Sequence changes in a minibinder against a Janthinobacterium tetratricopeptide repeat protein

The target was a tetratricopeptide repeat protein from an unclassified Janthinobacterium, and the binder was a small three-helix protein. The structures and the effect of each sequence change were inferred from a structure prediction model's view of the interface; nothing was measured.

Target sequence: MIPLATEKMSKMQEIGRQARAEIAAGNPDAAQALLEKAWQLIPLPRAQCHDSVSLARGALRLMAFSGKPSLALRWISELENLPVSDLDPGPDFLQGVTYYELCDLRRAYEHFQRSFTMSKGRCFVDEDPKYLAFYREHAAKGK

Starting design: MRRRRRRRRTYEEKLEILIRFMKKFYRKFRDEFIELIERKKFEELIQMILGQFFLSENEESEEYKELRELLSEEDFLKDPKLKKELIEFLD

A model of the two together, with the target as the first chain:
Amino acid sequence: MIPLATEKMSKMQEIGRQARAEIAAGNPDAAQALLEKAWQLIPLPRAQCHDSVSLARGALRLMAFSGKPSLALRWISELENLPVSDLDPGPDFLQGVTYYELCDLRRAYEHFQRSFTMSKGRCFVDEDPKYLAFYREHAAKGK
Amino acid sequence: MRRRRRRRRTYEEKLEILIRFMKKFYRKFRDEFIELIERKKFEELIQMILGQFFLSENEESEEYKELRELLSEEDFLKDPKLKKELIEFLD
Repeated sequence: MIPLATEKMSKMQEIGRQARAEIAAGNPDAAQALLEKAWQLIPLPRAQCHDSVSLARGALRLMAFSGKPSLALRWISELENLPVSDLDPGPDFLQGVTYYELCDLRRAYEHFQRSFTMSKGRCFVDEDPKYLAFYREHAAKGK
Repeated sequence: MRRRRRRRRTYEEKLEILIRFMKKFYRKFRDEFIELIERKKFEELIQMILGQFFLSENEESEEYKELRELLSEEDFLKDPKLKKELIEFLD
């Protein structure tokens, strides 16, 4: 895989600043539009660029916590087609967050369980404690 | 007058950058780091760490830029000592 060119990386960082500002201002749809512009900076085939997985993963995190978690579904879809490391528990953890915030608790549990199993629970380190509490409650019920 | 860019980082300086970031994420990724180091997948190791910062405020930091620059340091990434020194740090 190859890195994104320095000029394009600088543009992506500026777009990232703007997207974070839009989230802070309560404008998740505007943030998503900015992230789509950043996505267009990644050359095709995207699976051969180092930054494609990072952008999709970062966008997933931004949208999952944006107040409009349905926007995160777009980035979950992209990650399914990208070469995510088989050792990285992050994508399943963030899918768990996304579905939790969407109130799809069955899918939230399934993804948290995969991430937990992969990382021996370390995926919850430094995250909002409500997600680990949710996982443990459902695991205790046998589900 | 010393105004040189960081094109001349020593091996030890590059190692220190990588170790600093590994320390930051050790609690979360200890086993994953060990496995990637054992497989000598140092590009994948760096990419996993960079992915934690992407689109965050930390992405704009000089530390993030220094770490990302290691992806272009072929001699560093291929150095036969790197596996041993990273494993020794994790001990």

The first design combined E32L, on the binder's first helix, with F54L and E60L, in the loop between its second and third helices. The predicted binding outcome, with the starting design as the point of comparison, was a wash, so the starting design was kept. Glu32 had paired with the target's Arg122, and Glu60 with the target's Arg17 and Arg20; the leucines gave up those salt bridges. Leu54 still covered the target's Met9, Met12, Ser54 and Leu55, as Phe54 had. That retained greasy contact may have helped offset the lost charge pairs.

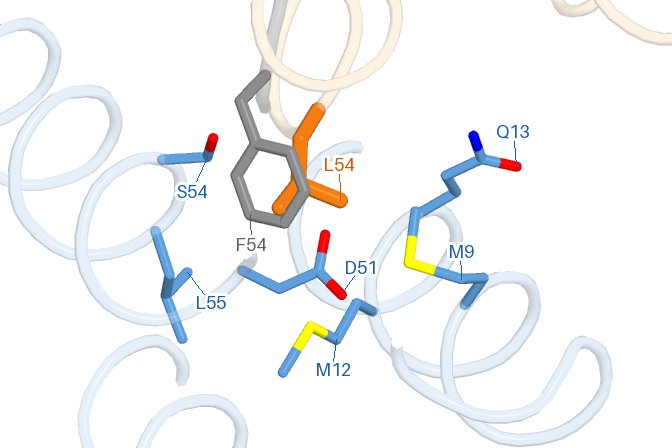
The edit F54L, with the old side chain in gray, the new one in orange and the target's Met9, Met12, Gln13, Asp51, Ser54 and Leu55 in blue. Dashes in these pictures mark polar contacts in a single prediction; only those that persist from model to model count as bonds in the text.

The next design carried K28S on the first helix and Q47H on the second. Together they appeared to impair predicted binding to the target, and neither was kept. Lys28 had packed against the target's Cys123 and Val125, bonded to the backbone of Val125 and formed a salt bridge with Glu127. Ser28 only grazed this area. His47 still lay against the target's His50 but lost the hydrogen bond Gln47 had made there. Serine is short and uncharged, which probably suited the spot beside Glu127 poorly.

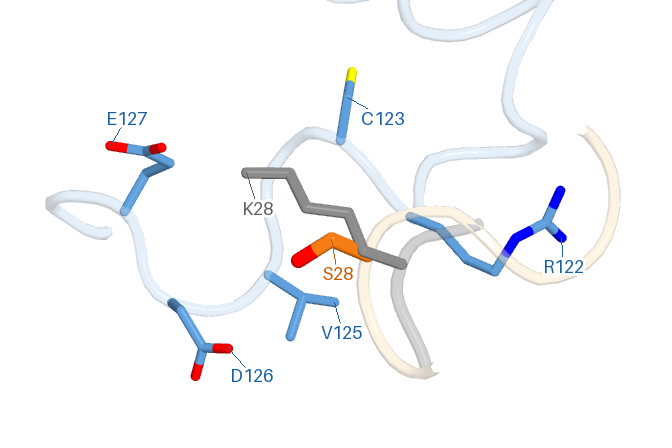
The edit K28S beside the target's Arg122, Cys123, Val125, Asp126 and Glu127.

K28R was then tried with E57I, in the loop, and Y64A, on the third helix. What the three did to this binder, by prediction, was lower its affinity, and the starting design stayed in place. Arg28 kept the salt bridge with the target's Glu127 and bonded to the backbone of Cys123, but no longer packed against Cys123 and Val125. Ile57 lost Glu57's contact with the target's Arg20, and Ala64 lost a light touch on Met9 and Gln13. Positive charge alone therefore seemed not to be enough at position 28.

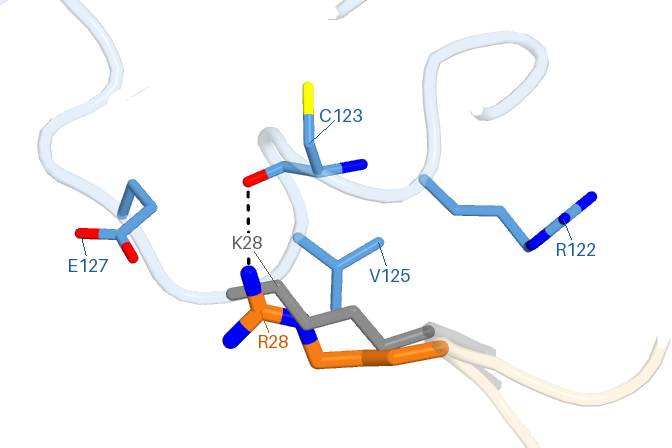
The edit K28R beside the target's Arg122, Cys123, Val125 and Glu127.

Another design joined R30F, on the first helix, to F54M and L55G in the loop. The model indicated that this set weakened the interface with the target, and it was dropped. Arg30 had sat near the like-charged Arg122 of the target, and Phe30 made no steady contact. Met54 reached the target's Leu55 and Gly58 but left Met9, Met12 and Ser54. Leu55 had packed among the target's Leu35, Leu55, Gly58, Ala59 and Leu62, and most of that was gone. Glycine has no side chain to fill such a greasy site, a likely contributor to the loss.

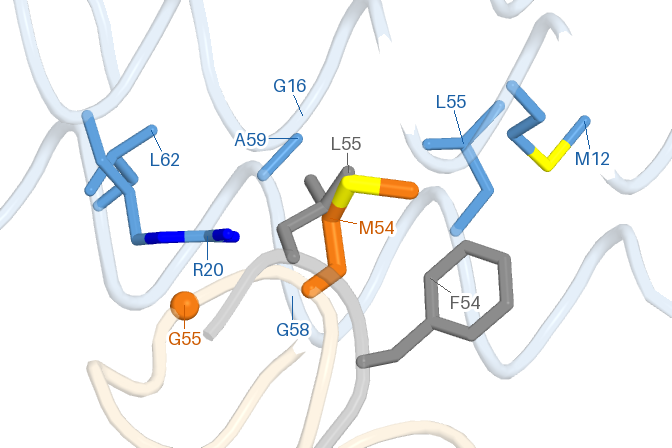
The edits F54M and L55G beside the target's Met12, Gly16, Arg20, Leu55, Gly58, Ala59 and Leu62.

K28M and E35D, both on the first helix, came next. The predicted affinity of this design probably sank far below that of the best design so far, still the starting one. The model did not settle on a reliable placement for the variant, so its new contacts could not be read. Before the edits, Lys28 had paired with the target's Glu127 and Glu35 had packed against Leu87. Methionine carries no charge and could not have kept the salt bridge, though the share of the loss due to each edit was unknown.

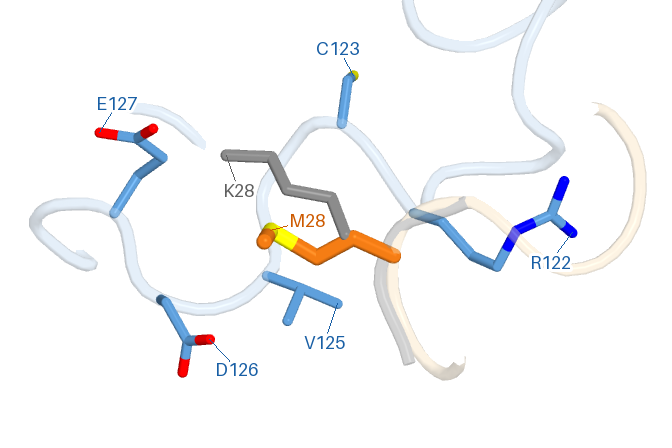
The edit K28M, with the variant laid onto the earlier design's pose, beside the target's Arg122, Cys123, Val125, Asp126 and Glu127.

For the design with R27F on the first helix, M48L on the second and F54I in the loop, the predicted call was reduced binding, and the starting design was retained. Phe27 still packed against the target's Val125 but lost Arg27's salt bridge with Asp126. Leu48 kept Met48's contact with the target's Asp88. Ile54 held Ser54 and picked up Gly58, while contact with Met9, Met12 and Leu55 disappeared. An uncharged side chain facing Asp126 was one plausible cause among these changes.

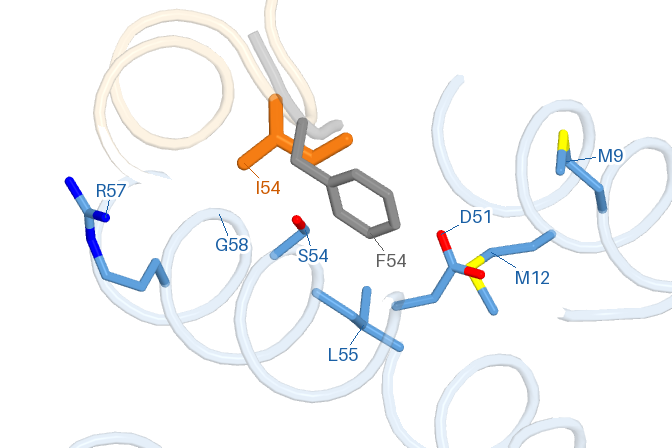
The edit F54I beside the target's Met9, Met12, Asp51, Ser54, Leu55, Arg57 and Gly58.

R27Q and R39W, on the first helix, were paired with R68A, on the third. With the starting design as the point of comparison, the predicted binding outcome was a loss, and all three were set aside. Gln27 only brushed the target's Arg122 and Val125, without the salt bridge to Asp126. Trp39 lost Arg39's packing against Leu87. Ala68 gave up a salt bridge with the target's Asp51, a bond to the backbone of Leu4 and packing against Met9. Two arginines facing target aspartates had become neutral, which may explain much of the drop.

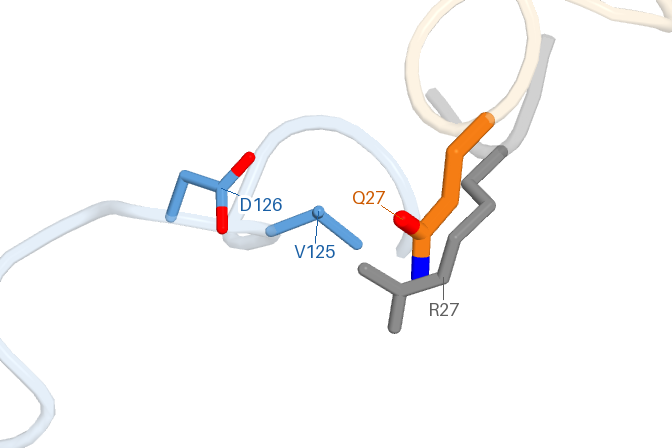
The edit R27Q beside the target's Val125 and Asp126.

The following design changed two loop positions, S56E and E59Y. Together they appeared to improve predicted binding to the target, and both were carried forward. Residue 56 kept its backbone hydrogen bond to the target's Arg20, and the new Glu56 added a salt bridge with Arg61. Tyr59 still packed against the target's Gln13, though Glu59's contact with Met9 and its backbone bond to Gln13 were lost. A negative charge placed near Arg61 probably helped, but the two edits were not separated.

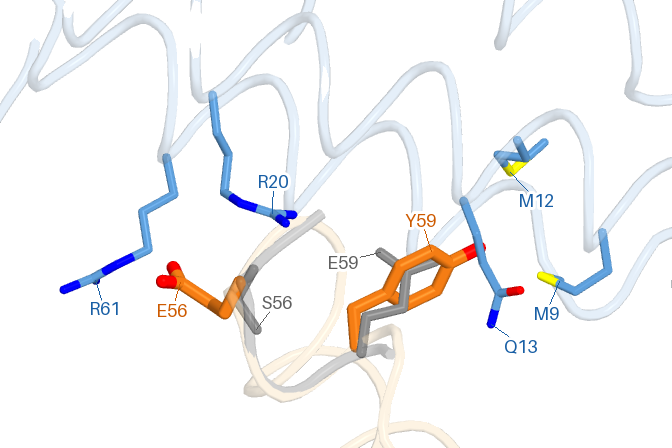
The edits S56E and E59Y beside the target's Met9, Met12, Gln13, Arg20 and Arg61.

On that background, R30E on the first helix was combined with M48V on the second and F54M in the loop. What they did to this binder, by prediction, was lower its affinity by a large margin, so they were rejected. Glu30 touched the target's Arg122 as lightly as Arg30 had, and Val48 still packed against Asp88. Met54 kept Leu55 of the target but lost Met12 and Ser54, and the recently gained salt bridge between Glu56 and Arg61 vanished. These contacts did not fully explain so large a drop.

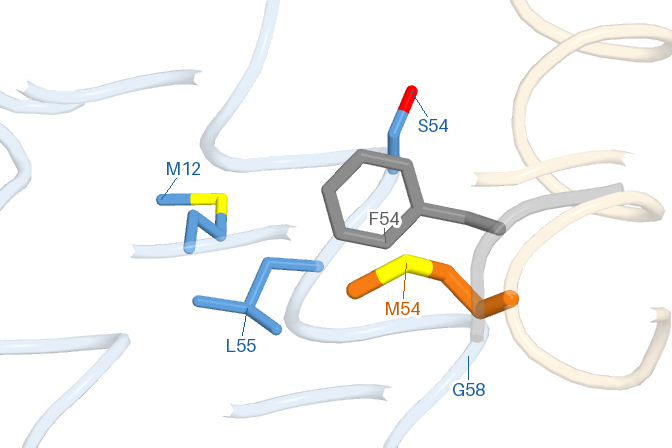
The edit F54M beside the target's Met12, Ser54, Leu55 and Gly58.

K28Y, on the first helix, was tested with the loop edits E57D and Y59I. The model indicated that the trio weakened the interface with the target, and the best design so far was unchanged. Tyr28 packed against the target's Val125 and Asp126 and bonded to Asp126, but the salt bridge with Glu127 was lost. Asp57 touched Arg20 as faintly as Glu57 had. Ile59 lost Tyr59's contact with Gln13. At position 28, aromatic packing apparently did not make up for the missing positive charge.

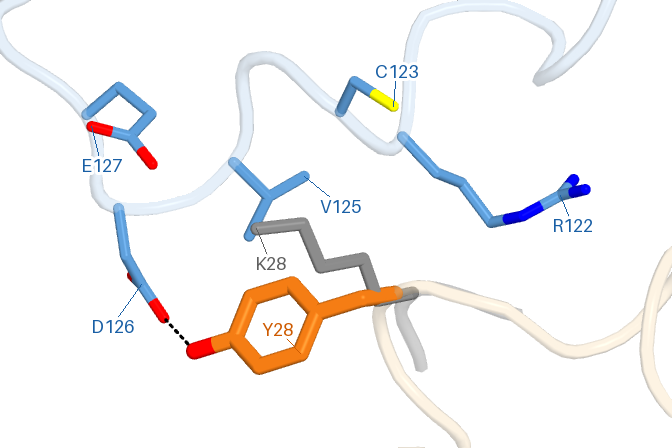
The edit K28Y beside the target's Arg122, Cys123, Val125, Asp126 and Glu127.

E44F, on the second helix, and E60P, in the loop, made up the next design. Its predicted affinity probably sank below that of the best design so far, and neither edit was adopted. Glu44 had bonded to the target's Ser85 while sitting near the like-charged Asp86; Phe44 packed against Pro83 and Ser85 instead. Pro60 lost Glu60's salt bridge with the target's Arg17. Phenylalanine's side chain is nonpolar, so the lost bond to Ser85 was a possible cause.

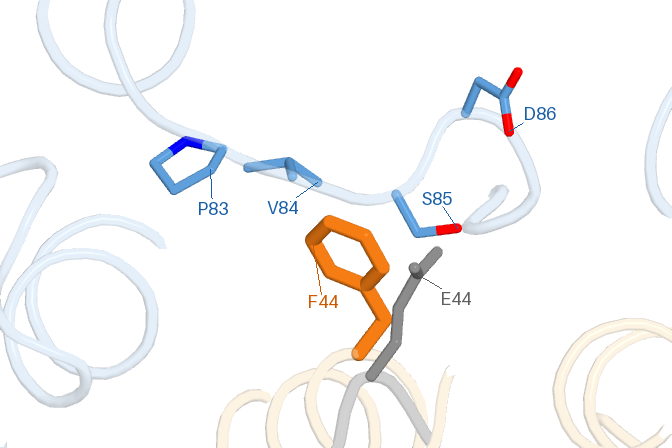
The edit E44F beside the target's Pro83, Val84, Ser85 and Asp86.

Then came Q47M on the second helix, E57P in the loop and S61D at the start of the third helix. The predicted call was strongly enhanced binding, and all three edits were carried forward. Gln47 had bonded to the target's His50; Met47 packed against Met1, His50 and Val53. Pro57 touched Arg20 as lightly as Glu57 had. Ser61 had made no steady contact, whereas Asp61 paired with the target's Arg17 and packed against Gln13, with a backbone bond to Gln13 as well. The opposite charges of Asp61 and Arg17 offered one likely reason, though no edit was isolated.

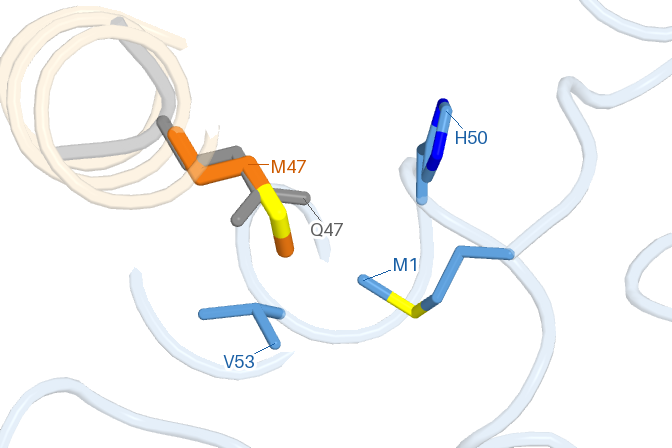
The edit Q47M beside the target's Met1, His50 and Val53.

K28E on the first helix, E43N on the second and S72F on the third were tried together. The predicted binding outcome, with the best design so far as the point of comparison, was a loss, and the edits were discarded. Glu28 lost the salt bridge with the target's Glu127 and sat close to Asp126. Asn43 lost Glu43's bond to His50. Phe72 packed against the target's Pro3 and His50, where Ser72 had hardly reached. Like charges repel, so an acid at position 28 probably fitted this acidic edge badly.

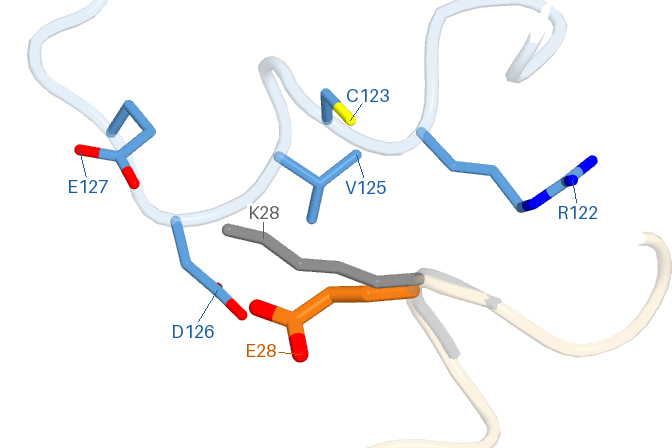
The edit K28E beside the target's Arg122, Cys123, Val125, Asp126 and Glu127.

L50F and G51N, on the second helix, were joined by L55I in the loop. These edits appeared to impair predicted binding to the target and were not kept. Phe50 packed against the target's Ser54, and Asn51 bonded to Ser54 and lay against Arg57, replacing Gly51's backbone bond to Arg57. Ile55 kept the backbone bond to Arg20 and still packed against Gly58, adding Arg20 and Leu62 while losing Gly16. Elsewhere, Met47 left Met1 and Phe54 left Met9. With contacts both gained and lost, the cause stayed unclear.

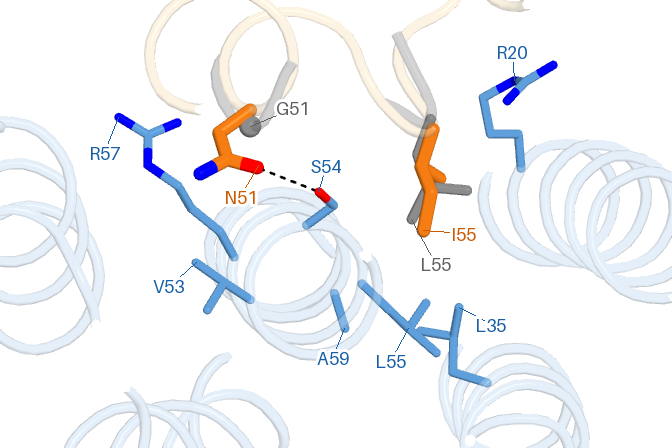
The edits L55I and G51N beside the target's Arg20, Leu35, Val53, Ser54, Leu55, Arg57 and Ala59.

L36R on the first helix was paired with M48K on the second. What they did to this binder, by prediction, was lower its affinity greatly, and the best design so far stood. The variant could not be placed reliably, so only the earlier contacts were informative: Leu36 had packed against the target's Leu87, and Met48 against Asp88. A charged arginine was probably a poorer match for Leu87 than leucine. Lysine's charge opposite to Asp88 did not rescue the pair.

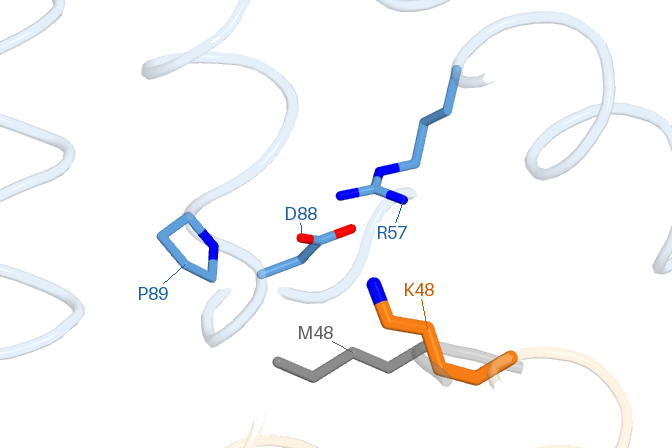
The edit M48K beside the target's Arg57, Asp88 and Pro89.

The next design combined F29Y on the first helix, Q52I on the second and S72N on the third. The model indicated that the set strengthened the interface with the target, and all three edits were carried forward. Tyr29 kept Phe29's packing against the target's Pro89 and added a hydrogen bond to Arg57. Gln52 had held that arginine before, and Ile52 only skimmed it. Asn72 touched Pro3 as slightly as Ser72 had. Tyrosine's mix of aromatic ring and polar group probably suited a site with both Pro89 and Arg57, though the edits came together.

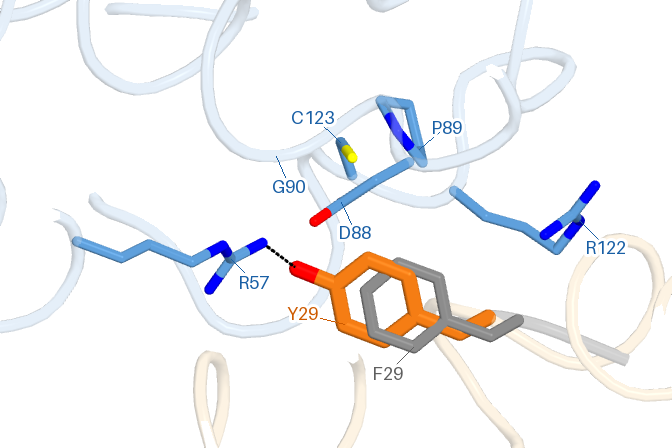
The edit F29Y beside the target's Arg57, Asp88, Pro89, Gly90, Arg122 and Cys123.

Y29H, on the first helix, was then tried with the loop edits L55A and Y59Q. The predicted affinity of this design probably sank below that of the best design so far, and the edits were dropped. His29 lost the bond to the target's Arg57 and most of the contact with Pro89. Ala55 touched Gly58, Arg61 and Leu62 but gave up Gly16 and Arg20. Gln59 packed against Arg20 instead of bonding to Gln13. Phe54 gained some contacts nearby, which evidently did not compensate; the weaker hold on Pro89 and Arg57 was a likely factor.

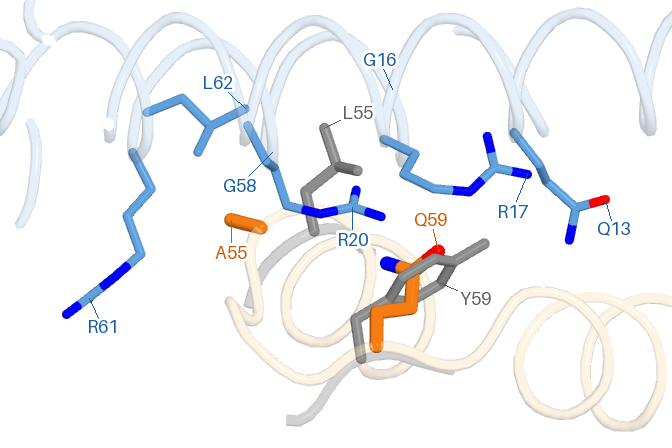
The edits L55A and Y59Q beside the target's Gln13, Gly16, Arg17, Arg20, Gly58, Arg61 and Leu62.

Y29V on the first helix, E44R on the second and E56A in the loop formed another design. The predicted call was sharply reduced binding, and none of the three was kept. The variant's placement was too uncertain for its contacts to be read. Tyr29 had bonded to the target's Arg57 and packed against Pro89, Glu44 had bonded to Ser85, and Glu56 had only skimmed Arg20. Valine has neither an aromatic ring nor a polar group, so it probably could not replace Tyr29.

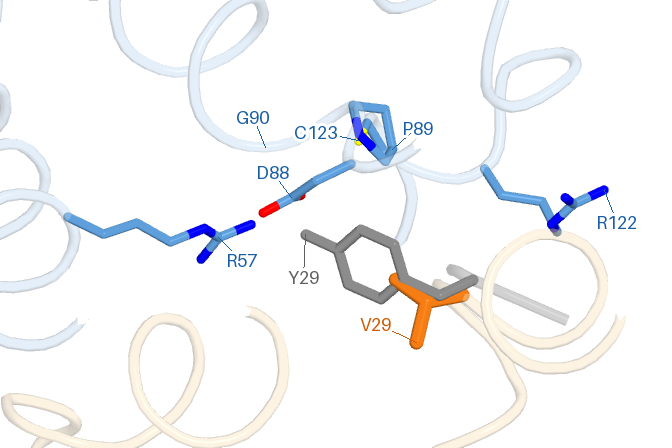
The edit Y29V beside the target's Arg57, Asp88, Pro89, Gly90, Arg122 and Cys123.

The best design overall was therefore the one completed by F29Y, Q52I and S72N, which also carried S56E, E59Y, Q47M, E57P and S61D. It was predicted to bind far better than the starting design.

Final design: MRRRRRRRRTYEEKLEILIRFMKKFYRKYRDEFIELIERKKFEELIMMILGIFFLEPNYEDEEYKELRELLNEEDFLKDPKLKKELIEFLD

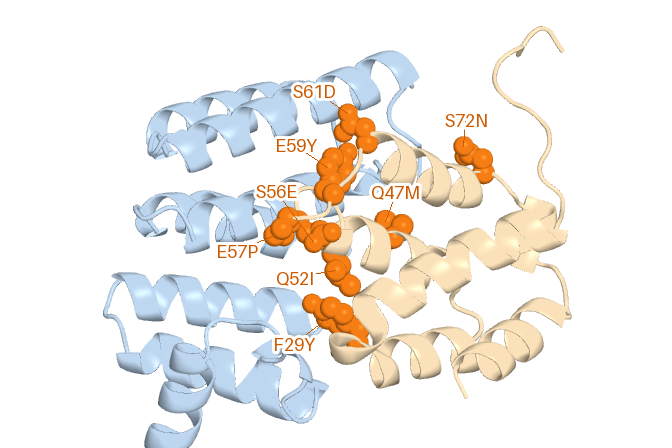
The whole final complex, with the target in pale blue, the binder in pale orange and the side chains that differ from the start as orange spheres.

Taken together, the predictions favored a binder that matches this target's charges while keeping its greasy contacts covered. At the target's Val125 to Glu127 edge, they favored Arg27 and Lys28. Lys28 both packed and paired with Glu127, and each replacement whose contacts could be read lost at least one of those roles. Acidic, short or uncharged side chains are best avoided there. Beside Pro89 and Arg57, position 29 favored an aromatic side chain that can also hydrogen bond; histidine and valine appeared in weaker designs.

Around the target's Leu87, the first helix relied on Glu32, Glu35, Leu36 and Arg39. Designs that altered the last three were predicted to be weaker, though always alongside other edits, while E32L belonged to the set that made no difference. Glu44 is worth keeping for its bond to Ser85, since neither phenylalanine nor arginine appeared in a better design.

In the loop, position 54 needs a greasy side chain over Met12, Ser54 and Leu55. Phenylalanine was the safest choice: leucine was tolerated, but methionine and isoleucine appeared only in weaker designs. Leu55 is also best left alone, as glycine, alanine and even isoleucine came with losses. Tyr59 suited Gln13 better than isoleucine or glutamine seemed to. Asp61 offered a charge partner for Arg17, Met47 a greasy contact for Met1 and His50, and Arg68 a partner for Asp51. The favorable edits arrived in groups, so their separate contributions remain unknown, and all of these preferences are predictions.